The target is the RapGH repressor from Eubacteriales.

Target sequence: MDDATLAVVIGDNIRKYRERANLTQGQLAEQAGVGTAFISRVERGEKMMKLKTLYAIADALQVGFDALVYQEHHNVSSQNIIKMLSNKSPEFISGVEQLVRVCIDQFDKEDL

Starting antibody Fv, numbered sequentially along each chain: VH: EVQLVESGGGLIQPGGSLRLSCAASGLDFRYSQFSWVRQAPGKGLEWVSVIWHNGNINYADSVKGRFTISRDNSKNTLYLQMNSLRAEDTAVYYCARRLYHDFSWGQGTLVTVSS VL: DIQMTQSPSSLSASVGDRVTITCQASQDIDDSVNWYQQKPGKAPKLLIYDASKLQTGVPSRFSGSGSGTDFTFTISSLQPEDIATYYCQQIGSERWTFGQGTRLEIK

Co-folded model of the target and the binder:
Amino acid sequence: MDDATLAVVIGDNIRKYRERANLTQGQLAEQAGVGTAFISRVERGEKMMKLKTLYAIADALQVGFDALVYQEHHNVSSQNIIKMLSNKSPEFISGVEQLVRVCIDQFDKEDL
Amino acid sequence: EVQLVESGGGLIQPGGSLRLSCAASGLDFRYSQFSWVRQAPGKGLEWVSVIWHNGNINYADSVKGRFTISRDNSKNTLYLQMNSLRAEDTAVYYCARRLYHDFSWGQGTLVTVSS
Amino acid sequence: DIQMTQSPSSLSASVGDRVTITCQASQDIDDSVNWYQQKPGKAPKLLIYDASKLQTGVPSRFSGSGSGTDFTFTISSLQPEDIATYYCQQIGSERWTFGQGTRLEIK
């Protein structure tokens, strides 16, 4: 993925989640410790940011990096599964992993 | 490589309409942002309108309600529909493109609005 | 809208001189300024983007600086081919504004 495409993807995602949170560009800028022009430029795909700044924006929007960085890599069902596991014990999560392994072994066969 | 070629300019009476086109080649049109910038004879540069990759649009107040920017990604073409033309719209109209740090300008097309 | 006040409106200098052009934005726009050169009968050419970044293929005698509201464009050693009109442009919002331009002449 080249820099131009990545900048556009991150920008589109930041705008999406900002609007869902009912924040103005200025309000997001304030929460992330950056200028309003910077947020506007990032959302337009015109700037890239340092990881620290991306972290601050992700925190202000209450989303993970994957929500901002990936273009449709994660379907809604995968994200729902991650959410369902977010407050479960390590033992529970290990059990779920074993079930997923069984599903892969039994149902994710190569069709020839 | 990258080329932007404007067309559709000409002489028109006040109140008339023109449609400008900007044919783009050698670039990633879908992710590009495009704008129209005009320059009246002997005057400075004036931004007219912008259309972003996501379809968002903005206009200068001087043209809002009279001009419509649009894009056709399947034809790699940017348009400016100009209605209710006035003498002060007389200018060379440039199309301009940005994708991240890549910038391109066309050579312009002249629109003259005169009786 | 964000206004850009560009100065001077015209400037006369000798080959080899250091030339400085300034733009002031009506509000804080971070580094959101581009600088263009336009020769008569030609489309504008981008020289500097994001206040200080040199566009590919542009000679290193051209430079820019500034952040916030005050921006400076500099030609370190003026050459005969630098006769042109220079424009700043703010891109800090989704509605853009050009400065009024600086016509540069050689003495």
């Amino acid at each position: 993925m080249d820099d131009a495409t990545l900048a556009v993807v991150i920008g589109d995602n930041i705008r999406k989640y900002r609007e869902r949170a009912n924040l103005t560009q200025g309000q997001l800028a304030e929460q992330a410790g950056v200028g309003t022009a910077f947020i506007s430029r990032v959302e337009r795909g015109e700037k890239m940011m340092k990881l620290k700044t991306l972290y601050a924006i992700a925190d202000a929007l209450q989303v993970g990096f994957d929500a901002l960085v990936y273009q449709e890599h994660h379907n809604v069902s995968s994200q729902n599964i991650i959410k369902m596991l977010s407050n479960k014990s390590p033992e529970f999560i290990s059990g779920v992993e074993q079930l997923v392994r069984v599903c892969i072994d039994q149902f994710d066969k190569e069709d020839l | 490589e990258v080329q932007l070629v404007e067309s559709g300019g000409g002489l028109i009476q006040p109140g008339g309409s023109l449609r400008l086109s900007c044919a783009a080649s050698g670039l990633d049109f879908r992710y590009s942002q495009f704008s129209w910038v005009r320059q009246a004879p002997g005057k400075g540069l004036e931004w007219v309108s912008v259309i972003w990759h996501n379809g968002n649009i903005n206009y200068a107040d001087s043209v809002k309600g009279r001009f419509t920017i649009s894009r056709d990604n399947s034809k790699n073409t940017l348009y400016l529909q100009m209605n209710s033309l006035r003498a002060e719209d007389t200018a060379v109209y440039y199309c301009a493109r940005r994708l991240y740090h890549d910038f391109s300008w066309g050579q312009g097309t002249l629109v003259t609005v005169s009786s | 809208d964000i206004q850009m006040t560009q100065s001077p409106s015209s400037l006369s200098a000798s080959v080899g001189d250091r030339v400085t052009i300034t733009c002031q934005a009506s509000q804080d726009i971070d580094d959101s300024v581009n600088w263009y050169q336009q020769k008569p009968g030609k489309a504008p050419k981008l020289l500097i983007y994001d206040a200080s970044k040199l566009q590919t293929g542009v000679p290193s005698r051209f430079s820019g600086s500034g952040s916030g509201t005050d921006f400076t464009f500099t030609i370190s050693s003026l050459q005969p081919e630098d006769i042109a009109t220079y424009y700043c442009q703010q891109i800090g919002s989704e509605r853009w504004t050009f400065g009024q331009g600086t016509r540069l002449e050689i003495k």

All structures and outcomes here are computed predictions, and none has been checked by experiment.

## Mutant 1

The replacements are heavy Y31I and R98K with light S32R and D50L. Heavy Y31 rests on target V8 and heavy R98 pairs with target E46. Light S32 hydrogen-bonds to target R41, and light D50 forms salt bridges with target R41 and K47. Predicted affinity falls sharply, and no reliable pose emerges. Removing an acid and adding an arginine beside two basic target residues probably contributes.

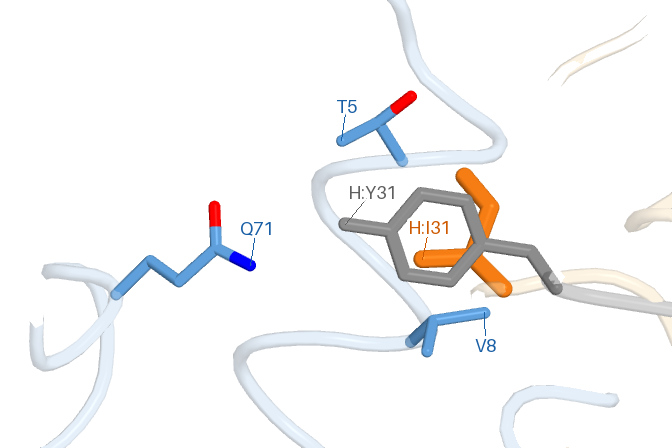
Heavy Y31I near target T5, V8 and Q71, with the old side chain gray, the new one orange and target residues blue. Throughout, dashed lines are the polar contacts of just the one model drawn; the text counts only contacts that most of the models share.

## Mutant 2

Heavy Y100R changes a ring lying against target D3, A4, A7, E46 and K47, while light D31S changes an acid paired with target R41 and K47. Modelled binding is far weaker than for the best design so far. The antibody cannot be placed with confidence, plausibly because broad packing and charge pairing disappear together.

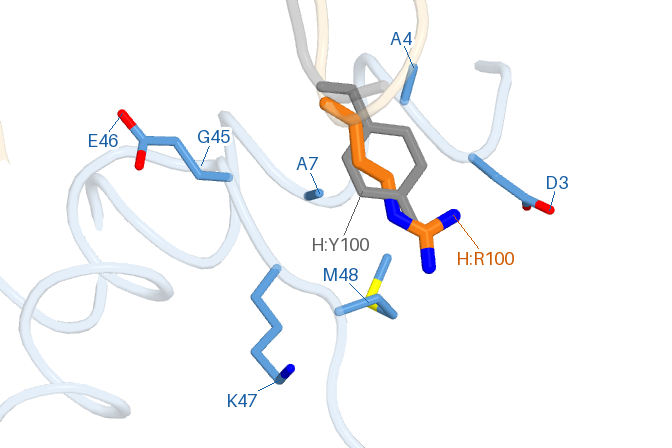
Heavy Y100R among target D3, A4, A7, E46 and K47.

## Mutant 3

Heavy L99V shortens a side chain touching target A4, and light E94Q neutralizes the partner of target R15. For predicted binding, the pair is detrimental. Both new residues only graze the target, and two hydrogen bonds elsewhere vanish. The lost salt bridge may be part of the cost.

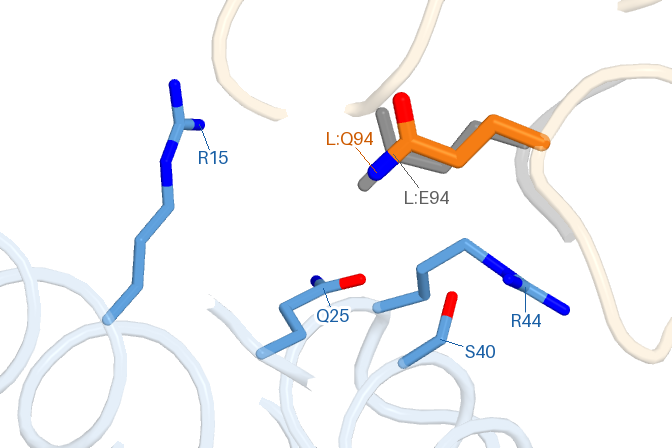
Light E94Q near target R15, Q25, S40 and R44.

## Mutant 4

Heavy I57T alters a position without stable target contact. Heavy R98T replaces the arginine that holds target E46 by side chain and backbone. This is a heavy loser for predicted binding. Threonine hardly reaches target E46, and other contacts loosen in both chains, suggesting that a long, positive side chain anchors this region.

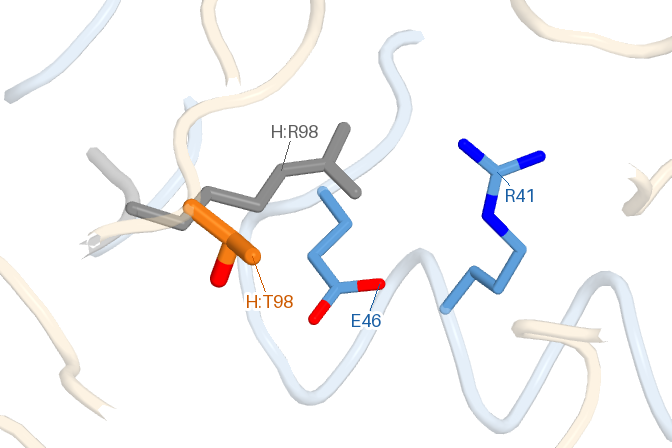
Heavy R98T beside target R41 and E46.

## Mutant 5

Heavy H101K replaces a histidine brushing target E46, and light D31Q removes the charge facing target R41 and K47. Against the best design so far, the mutant is expected to bind more weakly. Neither new residue keeps a steady contact, and light E94 loses target R15. A neutral amide seems a poor substitute for aspartate here.

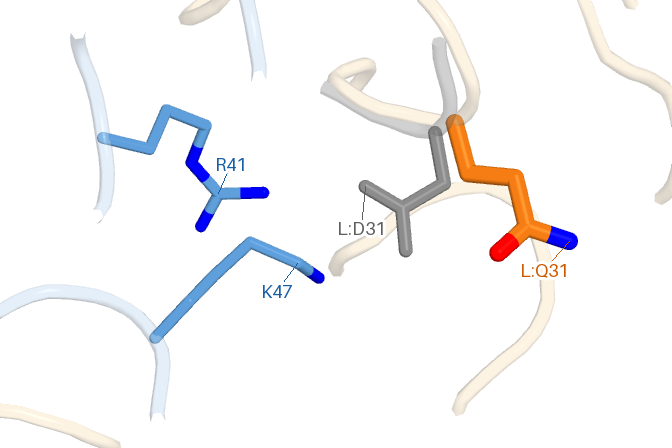
Light D31Q near target R41 and K47.

## Mutant 6

The light chain takes D30V, D31N, I91E and G92L. Its D31 pairs with target R41 and K47, its I91 contacts target R41 and R44, and its D30 and G92 skim the helix around target A37. Predicted affinity goes down. Light E91 gains a salt bridge to target R41 and light L92 meets target A37, but light N31 keeps just a hydrogen bond to target K47. The new glutamate also lies near target E46, where repulsion may offset its gain.

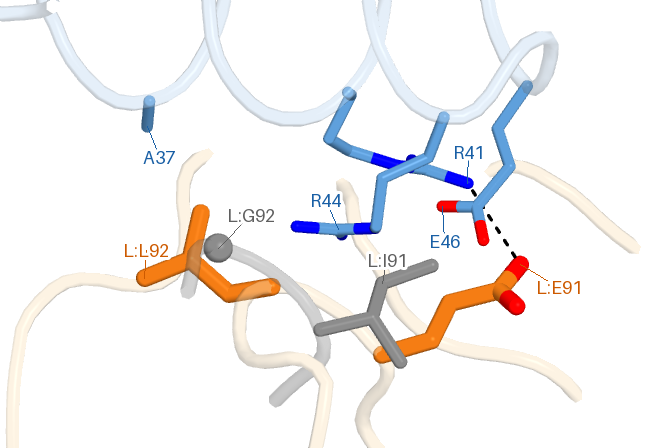
Light I91E and G92L with target A37, R41, R44 and E46.

## Mutant 7

Heavy N56H changes a residue grazing target R15, and heavy R98K changes the partner of target E46. Modelled binding is on par with the best design so far, which is retained. Lysine still lies against target E46, although the salt bridge and several heavy Q33 contacts go. Length and positive charge may matter more than exact bonding.

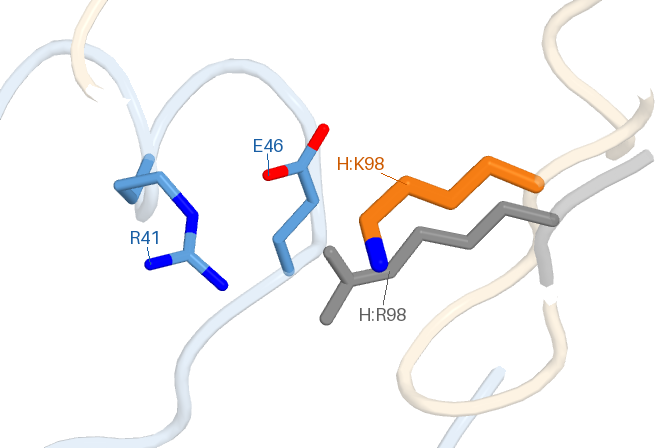
Heavy R98K beside target R41 and E46.

## Mutant 8

Heavy Y31D joins light S32D, D50T and E94Q. The old residues contact target V8, R41, the R41/K47 pair and R15, respectively. For predicted binding, the set is highly detrimental, leaving no trustworthy pose. Likely causes include a charge facing the nonpolar target V8 and the removal of two salt-bridging acids.

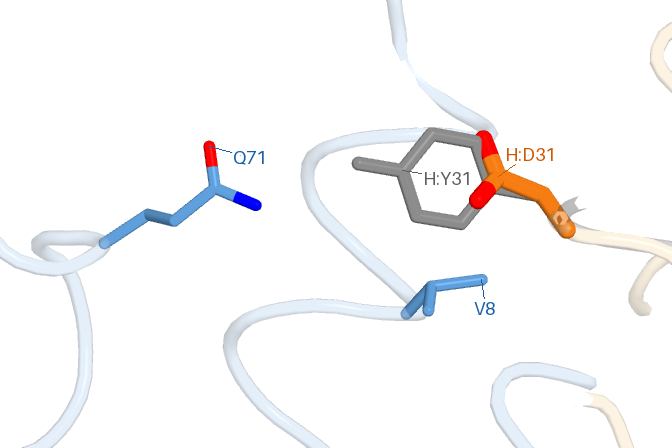
Heavy Y31D, laid onto the earlier design's pose, near target V8 and Q71.

## Mutant 9

The replacements are light D30E, D31E, G92A and S93D. Light D31 bridges target R41 and K47, light S93 bonds through its backbone to target R44, and the others make glancing contacts. The combination is a predicted loser. Light E30 reaches the backbone of target F38, but light E31 pairs only with target K47, and the hydrogen bonds from light positions 32 and 93 disappear. Charge alone seems insufficient without the right reach.

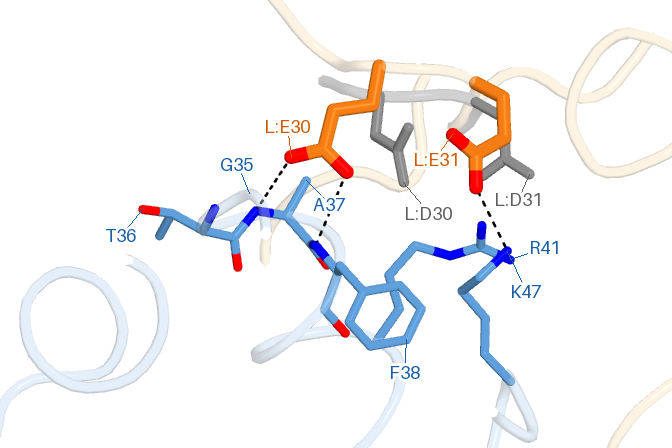
Light D30E and D31E near target G35, A37, F38, R41 and K47.

## Mutant 10

Heavy N54E and L99W accompany light S32E and D50E. The old heavy residues skim target D12 and R15 and touch target A4, respectively, while both light residues engage target R41. This mutant is expected to bind much more weakly than the best design so far. Heavy W99 covers target A4, T5 and V8, and light E32 pairs with target R41 and K47. However, the pose shifts and light positions 31 and 50 lose their salt bridges, perhaps through crowding.

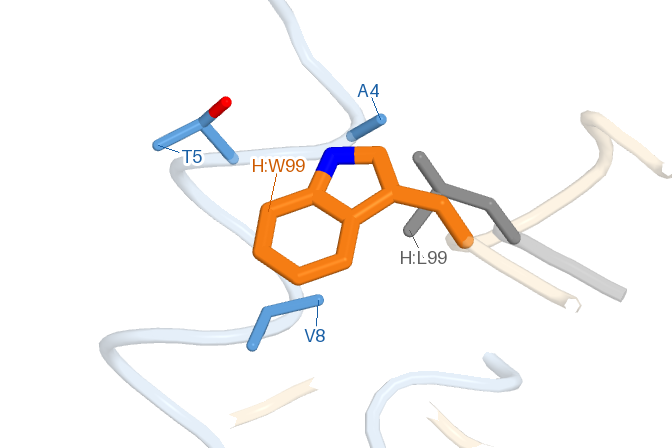
Heavy L99W against target A4, T5 and V8.

## Mutant 11

Heavy Y31I replaces the ring on target V8, and heavy N56R lengthens a residue just reaching target R15. Predicted affinity goes up, and both replacements are carried forward. Heavy I31 only brushes target T5 and V8, while heavy R56 lies against target R15 despite their like charges. That packing may help, but the contacts do not clearly explain the gain.

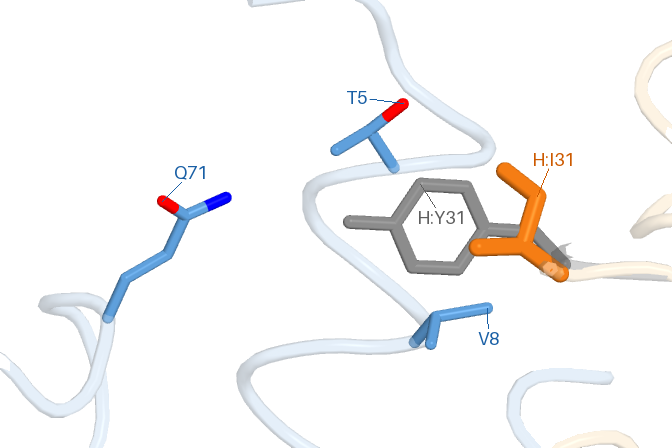
Heavy Y31I near target T5, V8 and Q71.

## Mutant 12

Heavy D28N changes a residue without steady contact. Heavy Q33N shortens one that hydrogen-bonds to target E46 and the backbone of target R44. Modelled binding is weaker than for the best design so far. Heavy N33 keeps the backbone bond but loses target E46, probably because it is one methylene too short.

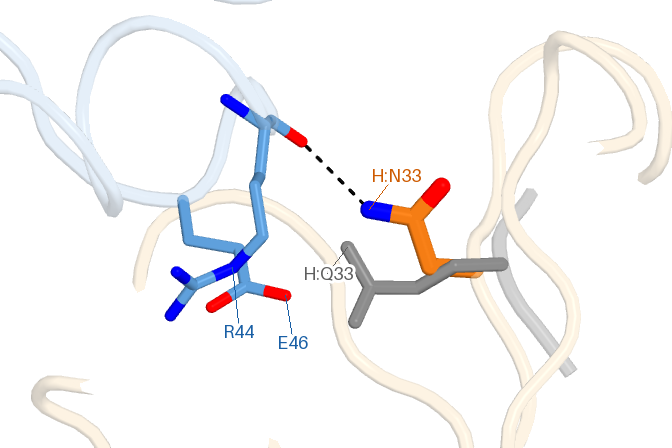
Heavy Q33N beside target R44 and E46.

## Mutant 13

Heavy L99I reshapes the contact with target A4, and light W96E replaces a ring at the edge of target R44 and E46. For predicted binding, the pair is unfavorable. Isoleucine still meets target A4, but light E96 finds no partner and heavy Q33 releases target E46. An acid so near that glutamate may be disruptive.

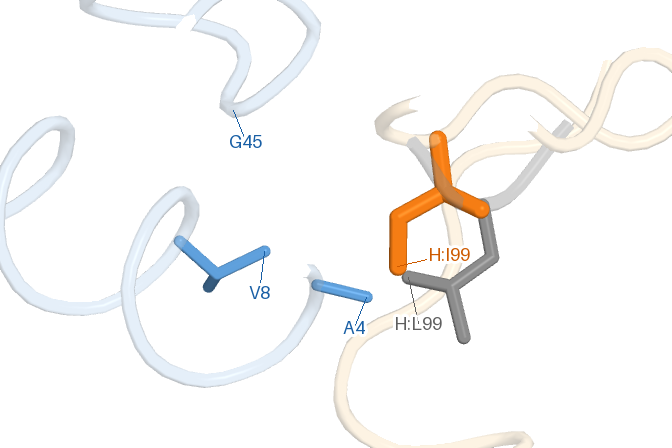
Heavy L99I near target A4, V8 and G45.

## Mutant 14

Heavy W52F, L99S and H101N come with light E94D. The old residues, in order, lie on target R44, touch target A4, graze target E46 and pair with target R15. The set is a predicted winner and becomes the best design so far. Heavy F52 stays on target R44, light D94 switches its salt bridge to that arginine, and heavy I31 meets target A4 as heavy S99 recedes. Holding target R44 with both ring and acid may explain the gain, though no replacement is isolated.

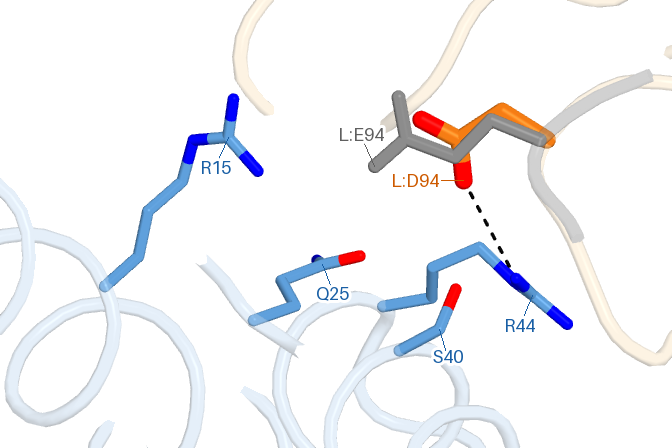
Light E94D among target R15, Q25, S40 and R44.

## Mutant 15

Light G92M enlarges a residue skimming target A37, S40 and R44, and light D94Y replaces the acid paired with target R44. The mutant is expected to bind more weakly than the best design so far. Both new residues contact target R44, but its salt bridge is gone, as are those from light D31 and D50 to target R41. Added bulk apparently cannot compensate.

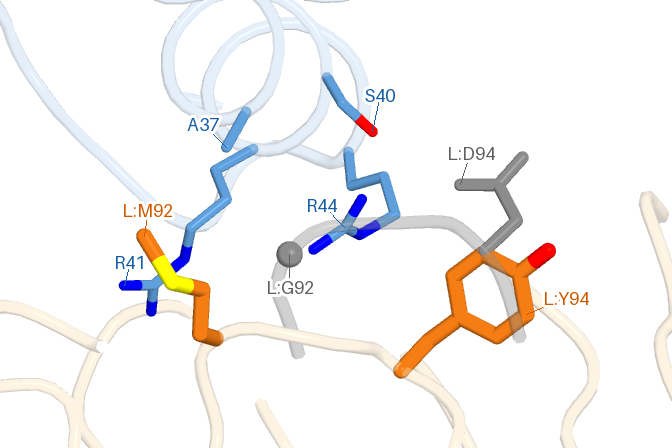
Light G92M and D94Y near target A37, S40, R41 and R44.

## Mutant 16

Heavy I31V, F52M and S99R join light D50S. Heavy I31 and S99 border target A4, heavy F52 lies on target R44, and light D50 pairs with target R41 and K47. Predicted affinity drops steeply, with no dependable pose. Losing both the ring and the acid is a plausible cause.

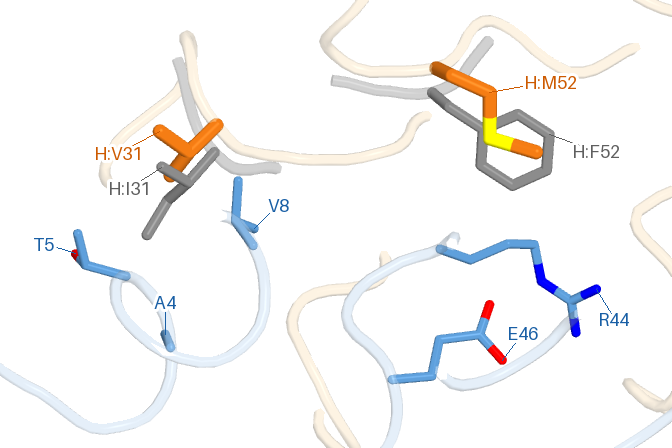
Heavy F52M and I31V, laid onto the earlier design's pose, near target A4, T5, V8, R44 and E46.

## Mutant 17

Heavy D28N neutralizes a residue with no lasting target contact, and light W96Q replaces the ring grazing target R44 and E46. Modelled binding is stronger than for the best design so far, so both are kept. Neither adds a contact, and two contacts elsewhere fade, leaving the gain unexplained.

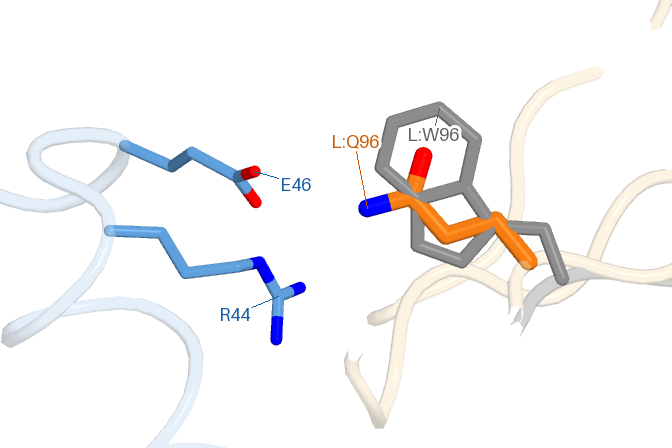
Light W96Q near target R44 and E46.

## Mutant 18

Heavy R56D reverses the charge lying against target R15, and heavy R98M removes the charge paired with target E46. For predicted binding, the pair is severely detrimental. Heavy D56 forms a salt bridge with target R15, but methionine scarcely meets target E46, and heavy Q33 loses its bond there. As with threonine, an uncharged heavy position 98 is the likely problem.

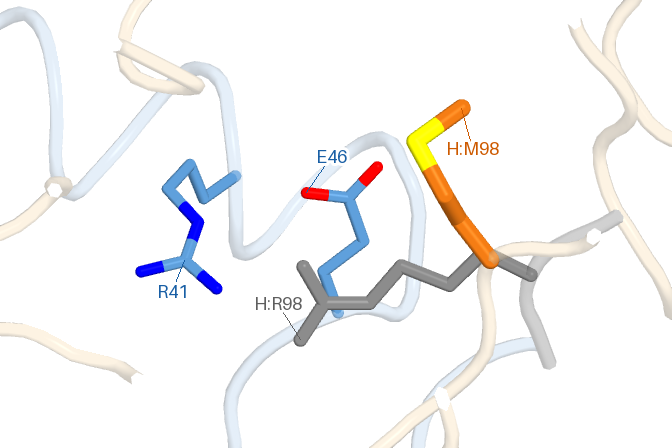
Heavy R98M beside target R41 and E46.

## The resulting design

Mutant 17 is the overall best, with a confidently modelled interface and far better predicted binding than the start. It carries heavy D28N, Y31I, W52F, N56R, L99S and H101N, plus light E94D and W96Q.

Final sequence: VH: EVQLVESGGGLIQPGGSLRLSCAASGLNFRISQFSWVRQAPGKGLEWVSVIFHNGRINYADSVKGRFTISRDNSKNTLYLQMNSLRAEDTAVYYCARRSYNDFSWGQGTLVTVSS VL: DIQMTQSPSSLSASVGDRVTITCQASQDIDDSVNWYQQKPGKAPKLLIYDASKLQTGVPSRFSGSGSGTDFTFTISSLQPEDIATYYCQQIGSDRQTFGQGTRLEIK

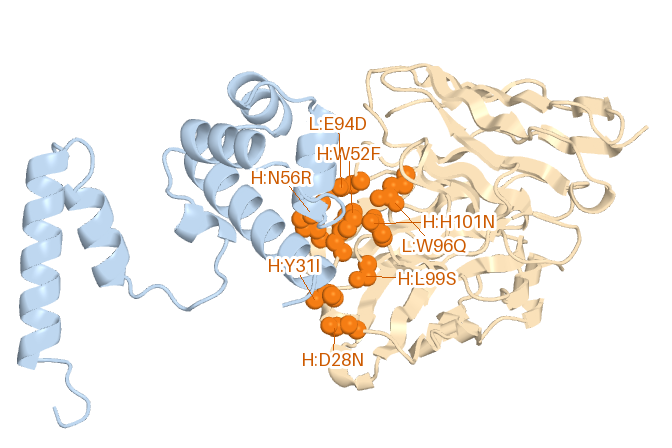
The final complex, with the target pale blue, the binder pale orange and side chains that differ from the start as orange spheres.

## What the target wants

Replacements were always made in groups, so preferences at single positions are inferences. The predictions favor aspartates at light 31 and 50 facing target R41 and K47, supported by light S32 and I91. At target R44, they favor an aromatic ring at heavy 52 and an aspartate at light 94. Target E46 is best met by glutamine at heavy 33 and a long, positive side chain at heavy 98.

Along the target's N-terminal helix, the favored design keeps heavy Y100 across target D3, A4 and A7, and heavy H53 at target V8 and D12. Heavy I31 packs against target A4 and heavy R56 against target R15.

The predictions argue against neutralizing or lengthening light D31 and D50, removing the charge at heavy 98, shortening heavy Q33, or placing acids at light 91 or 96 near target E46. New salt bridges and extra bulk bring no predicted benefit in the mutants that also give up these core contacts.